Student: The target is a winged helix-turn-helix transcriptional regulator.

Target sequence: MISLIGFPLPNPSMIVDGYCNMRVVAVKELPVIRERGVCCELPRVNGDWAEIRAALLKALADPTRLTMVASLWKAAAPICICDFTAGLGLTQPTISHHMAKLKEAGVVQSEKRGIWVYYRLRDKLPTETRKLLSQLID

Starting minibinder: GGDDDDNDYLKEIILQQMENNDMKLDMLYEQAMAGGDTEEIEREIDILWEQMEQLWEIYDALSD

The predicted pose of the binder on its target:
């Protein structure tokens, strides 16, 4: 229904004051409006939630690292460091530094095959990480 | 001046060491691909990669 109001008006018993009292009350209780001198408590989130996700986002917040991850995602196979240096025009130290940051964030892993270092996406990526990468790359 | 200038100087020293290690790695890889791959060459390559990791740890610490 697309009326002049477009959407239903808020249920008065569900109104939350934007400054404090984030509590949602049922019909039996009146909405709590900000009391003088009382600050709102923030909703609780998982203790590690933000830190874990921020670390992942920081690791991906670089054009070079995004390109490297996209290459591994699309290849669906290990890629040699020599292919990254040639394809990106970067030195071995620079590639290894970016890969170390991605490894620390749990996105990639490395393995040796003879004298060469190969990189691939980590086995069993967390579902949310895989979904994020799919959105960014596909 | 101050701490920022000292850190920039130290970072430049570290970057030069990494460049030297990169050149050594290239030479060792060429030797290995030319049919000279030995356990000694593989060990030298491993040592250079370990040193590279340590150099980056120091470099990143100077950036904090």
């Amino acid at each position: 229904m697309i009326s002049l109001i477009g959407f239903p008006l808020p249920n008065p018993s569900m109104i939350v004051d934007g400054y404090c009292n984030m509590r949602v009350v049922a019909v039996k209780e009146l909405p709590v409006i900000r009391e003088r001198g009382v600050c709102c408590e923030l909703p609780r989130v998982n203790g590690d939630w933000a830190e874990i996700r921020a670390a992942l986002l920081k690791a991906l917040a670089d054009p070079t690292r995004l390109t490297m991850v996209a290459s591994l995602w699309k290849a669906a196979a290990p890629i040699c460091i020599c292919d990254f240096t040639a394809g990106l025009g970067l030195t071995q130290p620079t590639i290894s530094h970016h890969m170390a940051k991605l490894k620390e964030a749990g996105v990639v892993q490395s393995e040796k095959r003879g004298i060469w270092v190969y990189y691939r996406l980590r086995d069993k990526l967390p579902t949310e990480t895989r979904k994020l990468l799919s959105q960014l790359i596909d | 001046g101050g701490d920022d200038d000292d850190n920039d100087y130290l970072k430049e020293i570290i970057l030069q060491q990494m460049e030297n290690n990169d050149m050594k790695l290239d030479m060792l890889y060429e030797q290995a691909m030319a049919g000279g791959d030995t356990e000694e060459i593989e060990r030298e390559i491993d040592i250079l990669w370990e040193q590279m990791e340590q150099l980056w740890e120091i470099y990143d610490a100077l950036s904090d």

Tutor: Every structure and binding outcome here comes from computation, not from measurement.

Student: The binder's Leu25, in helix 1, only grazes the target's Gln92. With L25F, which way would binding move?

Tutor: Sharply downward, the prediction says. No reliable complex emerges, perhaps because the aromatic ring needs more room than this spot offers.

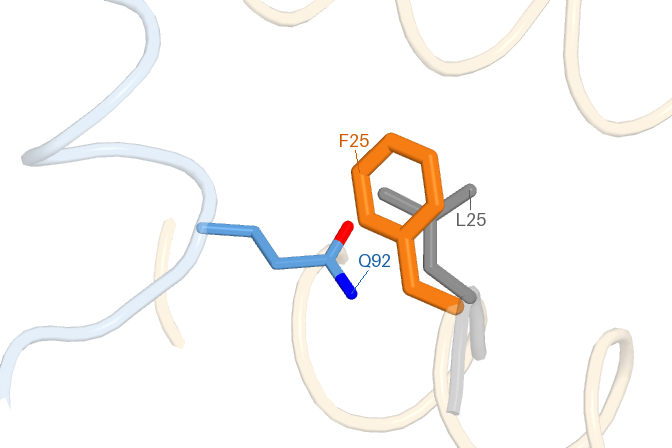
L25F near the target's Gln92, with the old side chain gray, the new one orange and target residues blue. The close-ups each come from a single predicted structure, whose polar contacts are dashed; the text follows the consensus of the predictions, so the two can differ.

Student: Is L25R, at that same leucine, favourable or unfavourable?

Tutor: Strongly unfavourable in the model, again with no dependable placement. A long, charged side chain may fit no better than a ring.

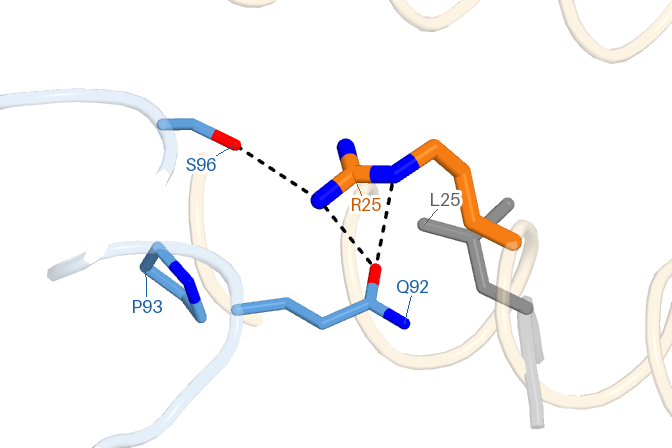
L25R with the target's Gln92, Pro93 and Ser96.

Student: Asp26, in binder helix 1, hydrogen-bonds to the target's Gln92. Does D26W make a better binder?

Tutor: Yes, a far better one by prediction, and it carries forward. Trp26 lies against the target's Gln92 and Trp116, so a broad ring probably covers surface that aspartate could not. The binder's Tyr29 also trades its hydrogen bond to the target's Ile115 backbone for one to Gln92.

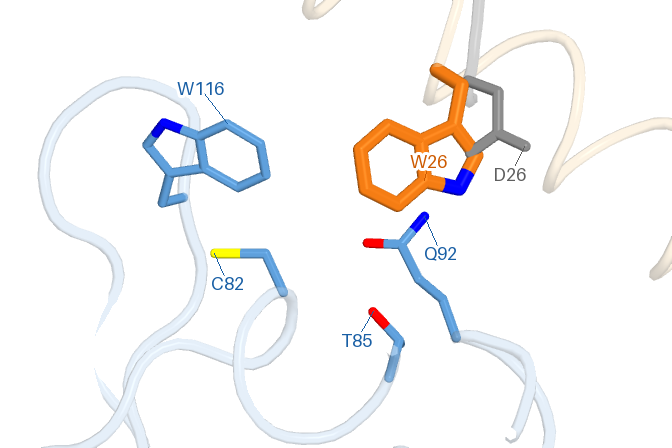
D26W with the target's Cys82, Thr85, Gln92 and Trp116.

Student: Tyr29 also rests against the target's Gln92, Ile115 and Trp116. How would you rate Y29Q?

Tutor: Beneficial, the model suggests, giving the best design so far. Gln29 still touches Ile115 and Trp116, and hydrogen-bonds to both Gln92 and the Ile115 backbone. Its flexible amide, both donor and acceptor, seems suited to bridging them. Meanwhile, the binder's Asp22 shifts its hydrogen bond to the backbone of Gln92.

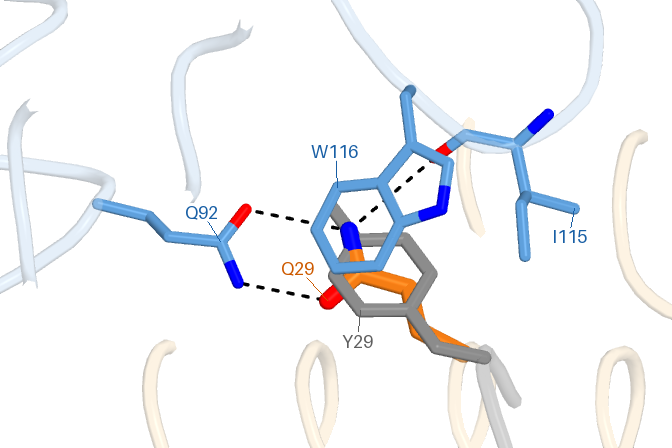
Y29Q with the target's Gln92, Ile115 and Trp116.

Student: Asp22, in helix 1, also touches the target's Thr91 and Pro93, while Asp46, in binder helix 2, forms a salt bridge with the target's Lys112. Do D22M and D46Q together help or harm?

Tutor: They harm predicted binding badly, leaving no trustworthy complex. Methionine cannot replace aspartate's hydrogen bonding, and glutamine cannot form a salt bridge, but this step doesn't separate the two.

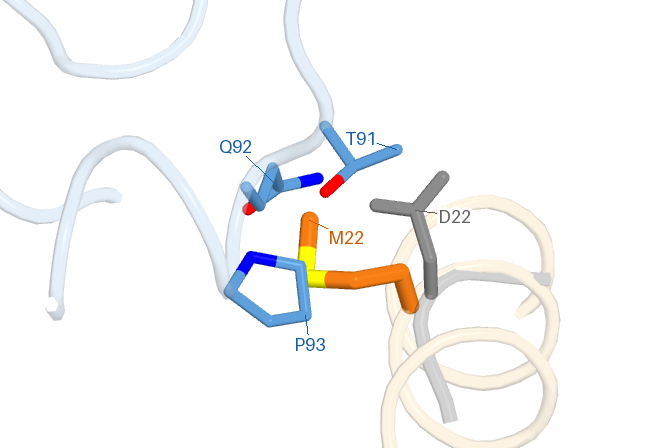
D22M, overlaid on the earlier design's pose, with the target's Thr91, Gln92 and Pro93.

Student: D22P and Q29E replace the two binder residues bonded to the target's Gln92. Is that variant predicted to bind more strongly?

Tutor: No, much more weakly, and its position is uncertain. Proline can disrupt a helix, and glutamate lacks glutamine's hydrogen-bond donor. Either could be responsible.

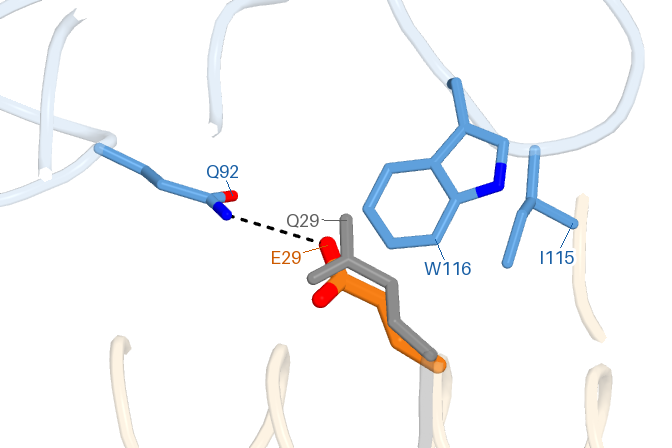
Q29E with the target's Gln92, Ile115 and Trp116.

Student: Suppose the best design so far acquires only D22S, at the aspartate beside the target's Thr91, Gln92 and Pro93. Where does binding go?

Tutor: Far downward, by prediction. Ser22 keeps only Pro93, and the binder's Trp26 loses touch with the target's Gln92 and Trp116. Serine may be too short for the backbone bond, loosening the helix further along.

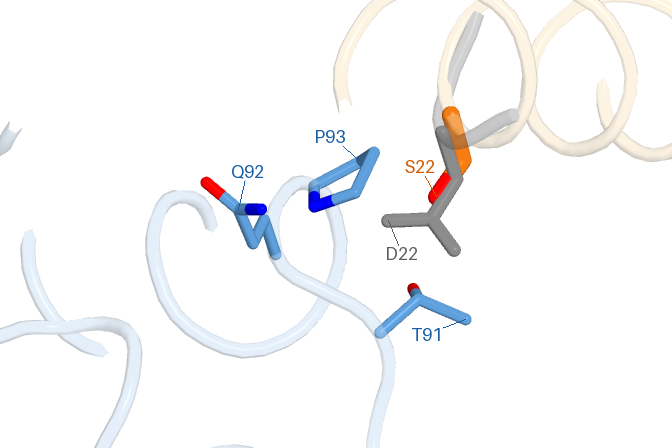
D22S with the target's Thr91, Gln92 and Pro93.

Student: Gln29 bridges the target's Gln92 and Ile115, and Glu42, in binder helix 2, leans on the target's Gly114 and Ile115. Is Q29N with E42V favourable or unfavourable?

Tutor: Very unfavourable, as modelled. Asn29 stays against Ile115 and Trp116 but makes neither hydrogen bond, and Val42 merely brushes Ile115. Both shorter side chains may lack reach, though their shares are unknown.

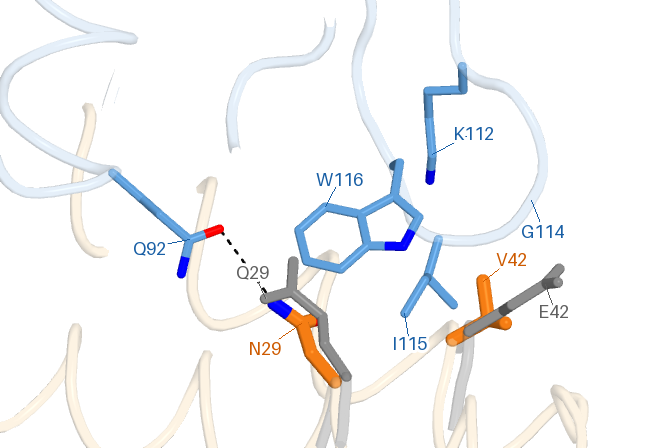
Q29N and E42V with the target's Gln92, Lys112, Gly114, Ile115 and Trp116.

Student: In binder helix 2, Glu44 has no lasting target contact and Met52 sits against the target's Pro93. Do E44Q and M52V make a better binder?

Tutor: Yes, the prediction improves, and both carry forward. Val52 still meets Pro93 and Gln44 stays clear of the target, so the contacts don't explain the gain or assign it to either mutation.

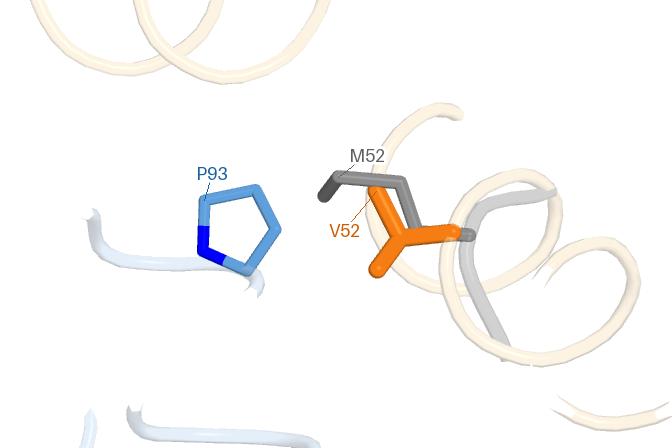
M52V with the target's Pro93.

Student: How would you rate D22Y, replacing the aspartate that holds the target's Gln92 backbone?

Tutor: Very harmful, according to the model, which finds no convincing complex. Tyrosine is probably too bulky to reproduce aspartate's close polar fit.

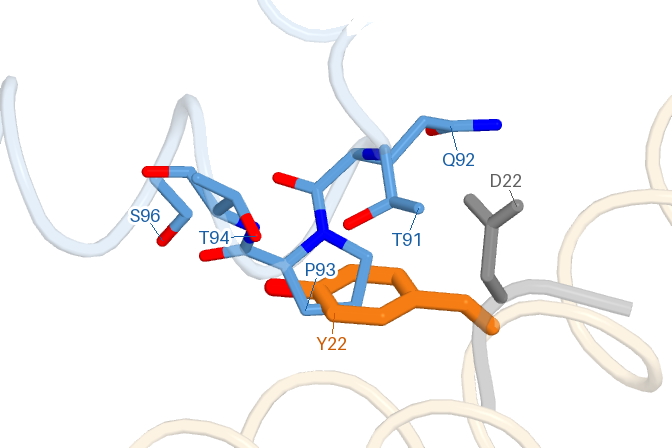
D22Y, overlaid on the earlier design's pose, with the target's Thr91, Gln92, Pro93, Thr94 and Ser96.

Student: Asp64, at the binder's tail, makes no steady target contact. Does D64Q help or harm?

Tutor: Neither, really, by prediction, so Asp64 stays. Glutamine also finds no partner, which presumably makes the lost charge unimportant.

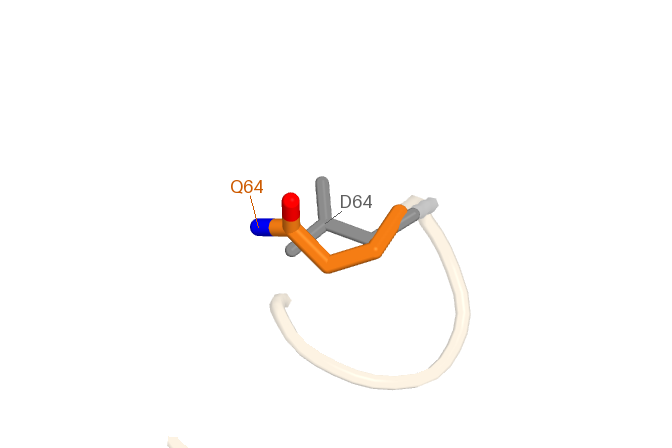
D64Q, with no target residue close enough to draw.

Student: Met33, in binder helix 1, now rests on the target's Trp116. Is the M33K variant predicted to bind more strongly?

Tutor: No, it appears comparable and isn't kept. Lys33 gives up Trp116 and only skims the target's Ile115, suggesting that methionine's contact contributes little.

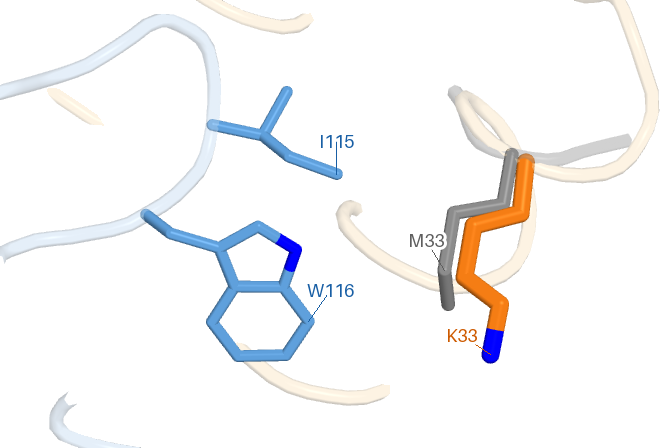
M33K with the target's Ile115 and Trp116.

Student: In binder helix 1, Met18 touches the target's Pro93 and Glu19 grazes its Thr91. With M18L and E19N, which way would binding move?

Tutor: Probably nowhere, as computed, so neither is adopted. Leu18 and Asn19 make the same contacts, and leucine plausibly offers the proline a similar nonpolar surface.

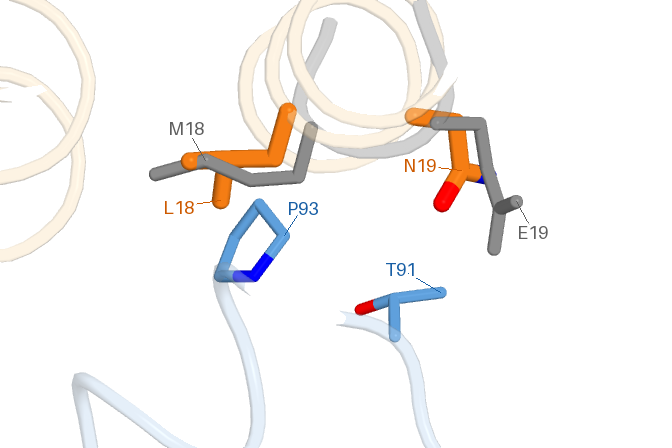
M18L and E19N with the target's Thr91 and Pro93.

Student: The binder's Leu25 now nestles against the target's Gln92 and Pro93. Is L25G favourable or unfavourable?

Tutor: Unfavourable in the prediction, though less so than the larger replacements were. Gly25 hardly reaches Gln92, and the binder's Trp49 gains the target's Pro93 while losing Ile81 and Ser96. Leucine seems to fill a limited space that supports Trp49, and glycine may also weaken the helix.

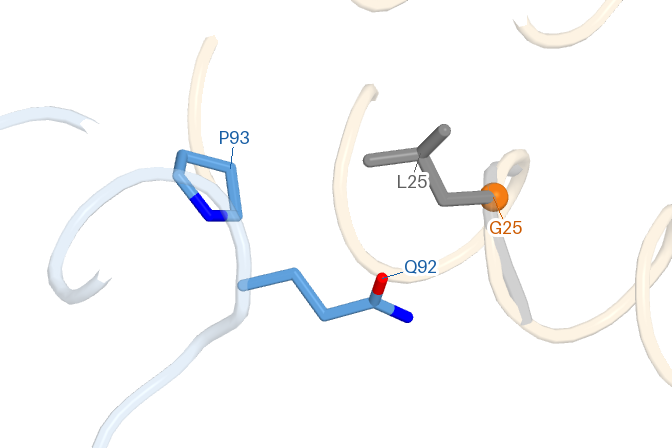
L25G with the target's Gln92 and Pro93.

Student: Gln29 still hydrogen-bonds to the target's Gln92 and Ile115 backbone. Does Q29D make a better binder?

Tutor: No, a far worse one in the model. Asp29 keeps the Gln92 bond and the packing on Ile115 and Trp116, but loses the backbone bond, and the binder's Glu42 leaves the target's Gly114. Bridging likely takes both length and a donor, since asparagine, glutamate and aspartate each lack at least one. Only aspartate appears as a lone mutation, however.

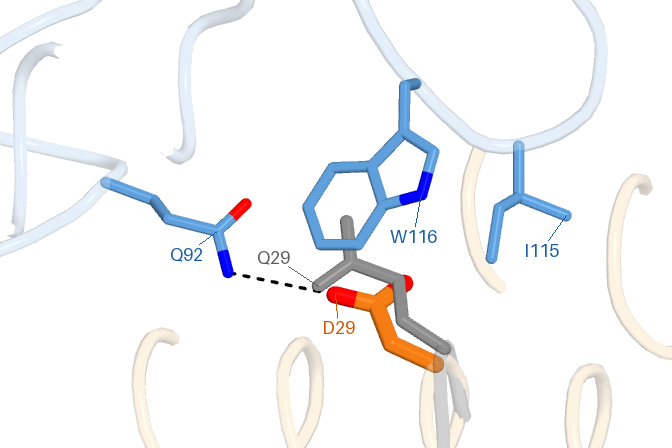
Q29D with the target's Gln92, Ile115 and Trp116.

Student: Glu12, in binder helix 1, has no persistent target contact. How would you rate E12Q?

Tutor: Neutral by prediction, so Glu12 remains. Gln12 doesn't engage the target either, which probably explains it.

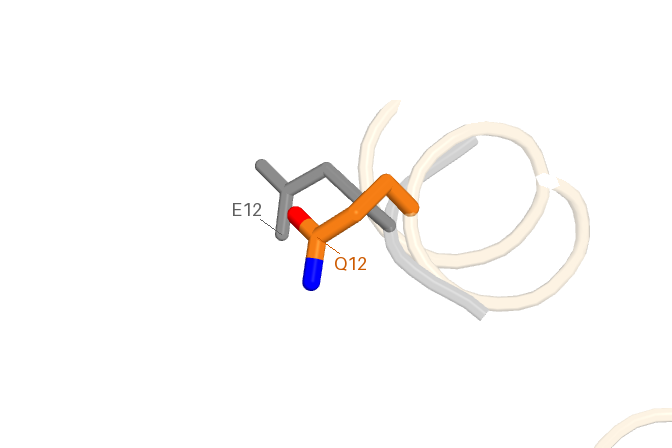
E12Q, with no target residue near enough to show.

Student: Which design is best overall?

Tutor: The one carrying D26W, Y29Q, E44Q and M52V. It is predicted to bind far better than the start, with a confidently modelled interface.

Final sequence: GGDDDDNDYLKEIILQQMENNDMKLWMLQEQAMAGGDTEEIERQIDILWEQVEQLWEIYDALSD

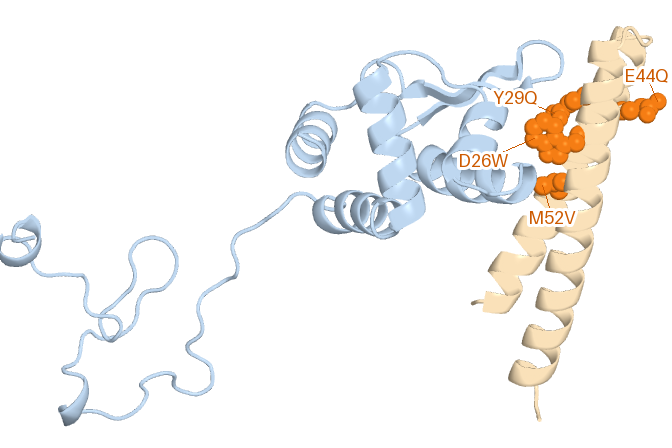
The final complex, with the target pale blue, the binder pale orange and side chains that differ from the start as orange spheres.

Student: What does this target want from a binder?

Tutor: The predictions favour a close fit around the target's Gln92, Pro93, Ile115 and Trp116. On binder helix 1, that means aspartate at 22 for the backbone hydrogen bond, a medium nonpolar leucine at 25, and glutamine at 29 to bridge two partners. Position 26 suits a broad tryptophan, which finally covers the target's Cys82, Thr85, Gln92 and Trp116.

On binder helix 2, Trp49 packs on the target's Ile81, Gln92, Ser96 and Val117, Val52 and Trp56 meet Pro93, Asp46 pairs with Lys112, and Asp60 bonds to His97. None is changed alone, so their individual importance is uncertain.

Binder positions 12, 18, 19, 33 and 64 appear to tolerate the changes tried. The predictions argue against replacing Asp22, putting a bulky residue or glycine at 25, and shortening Gln29 or making it acidic.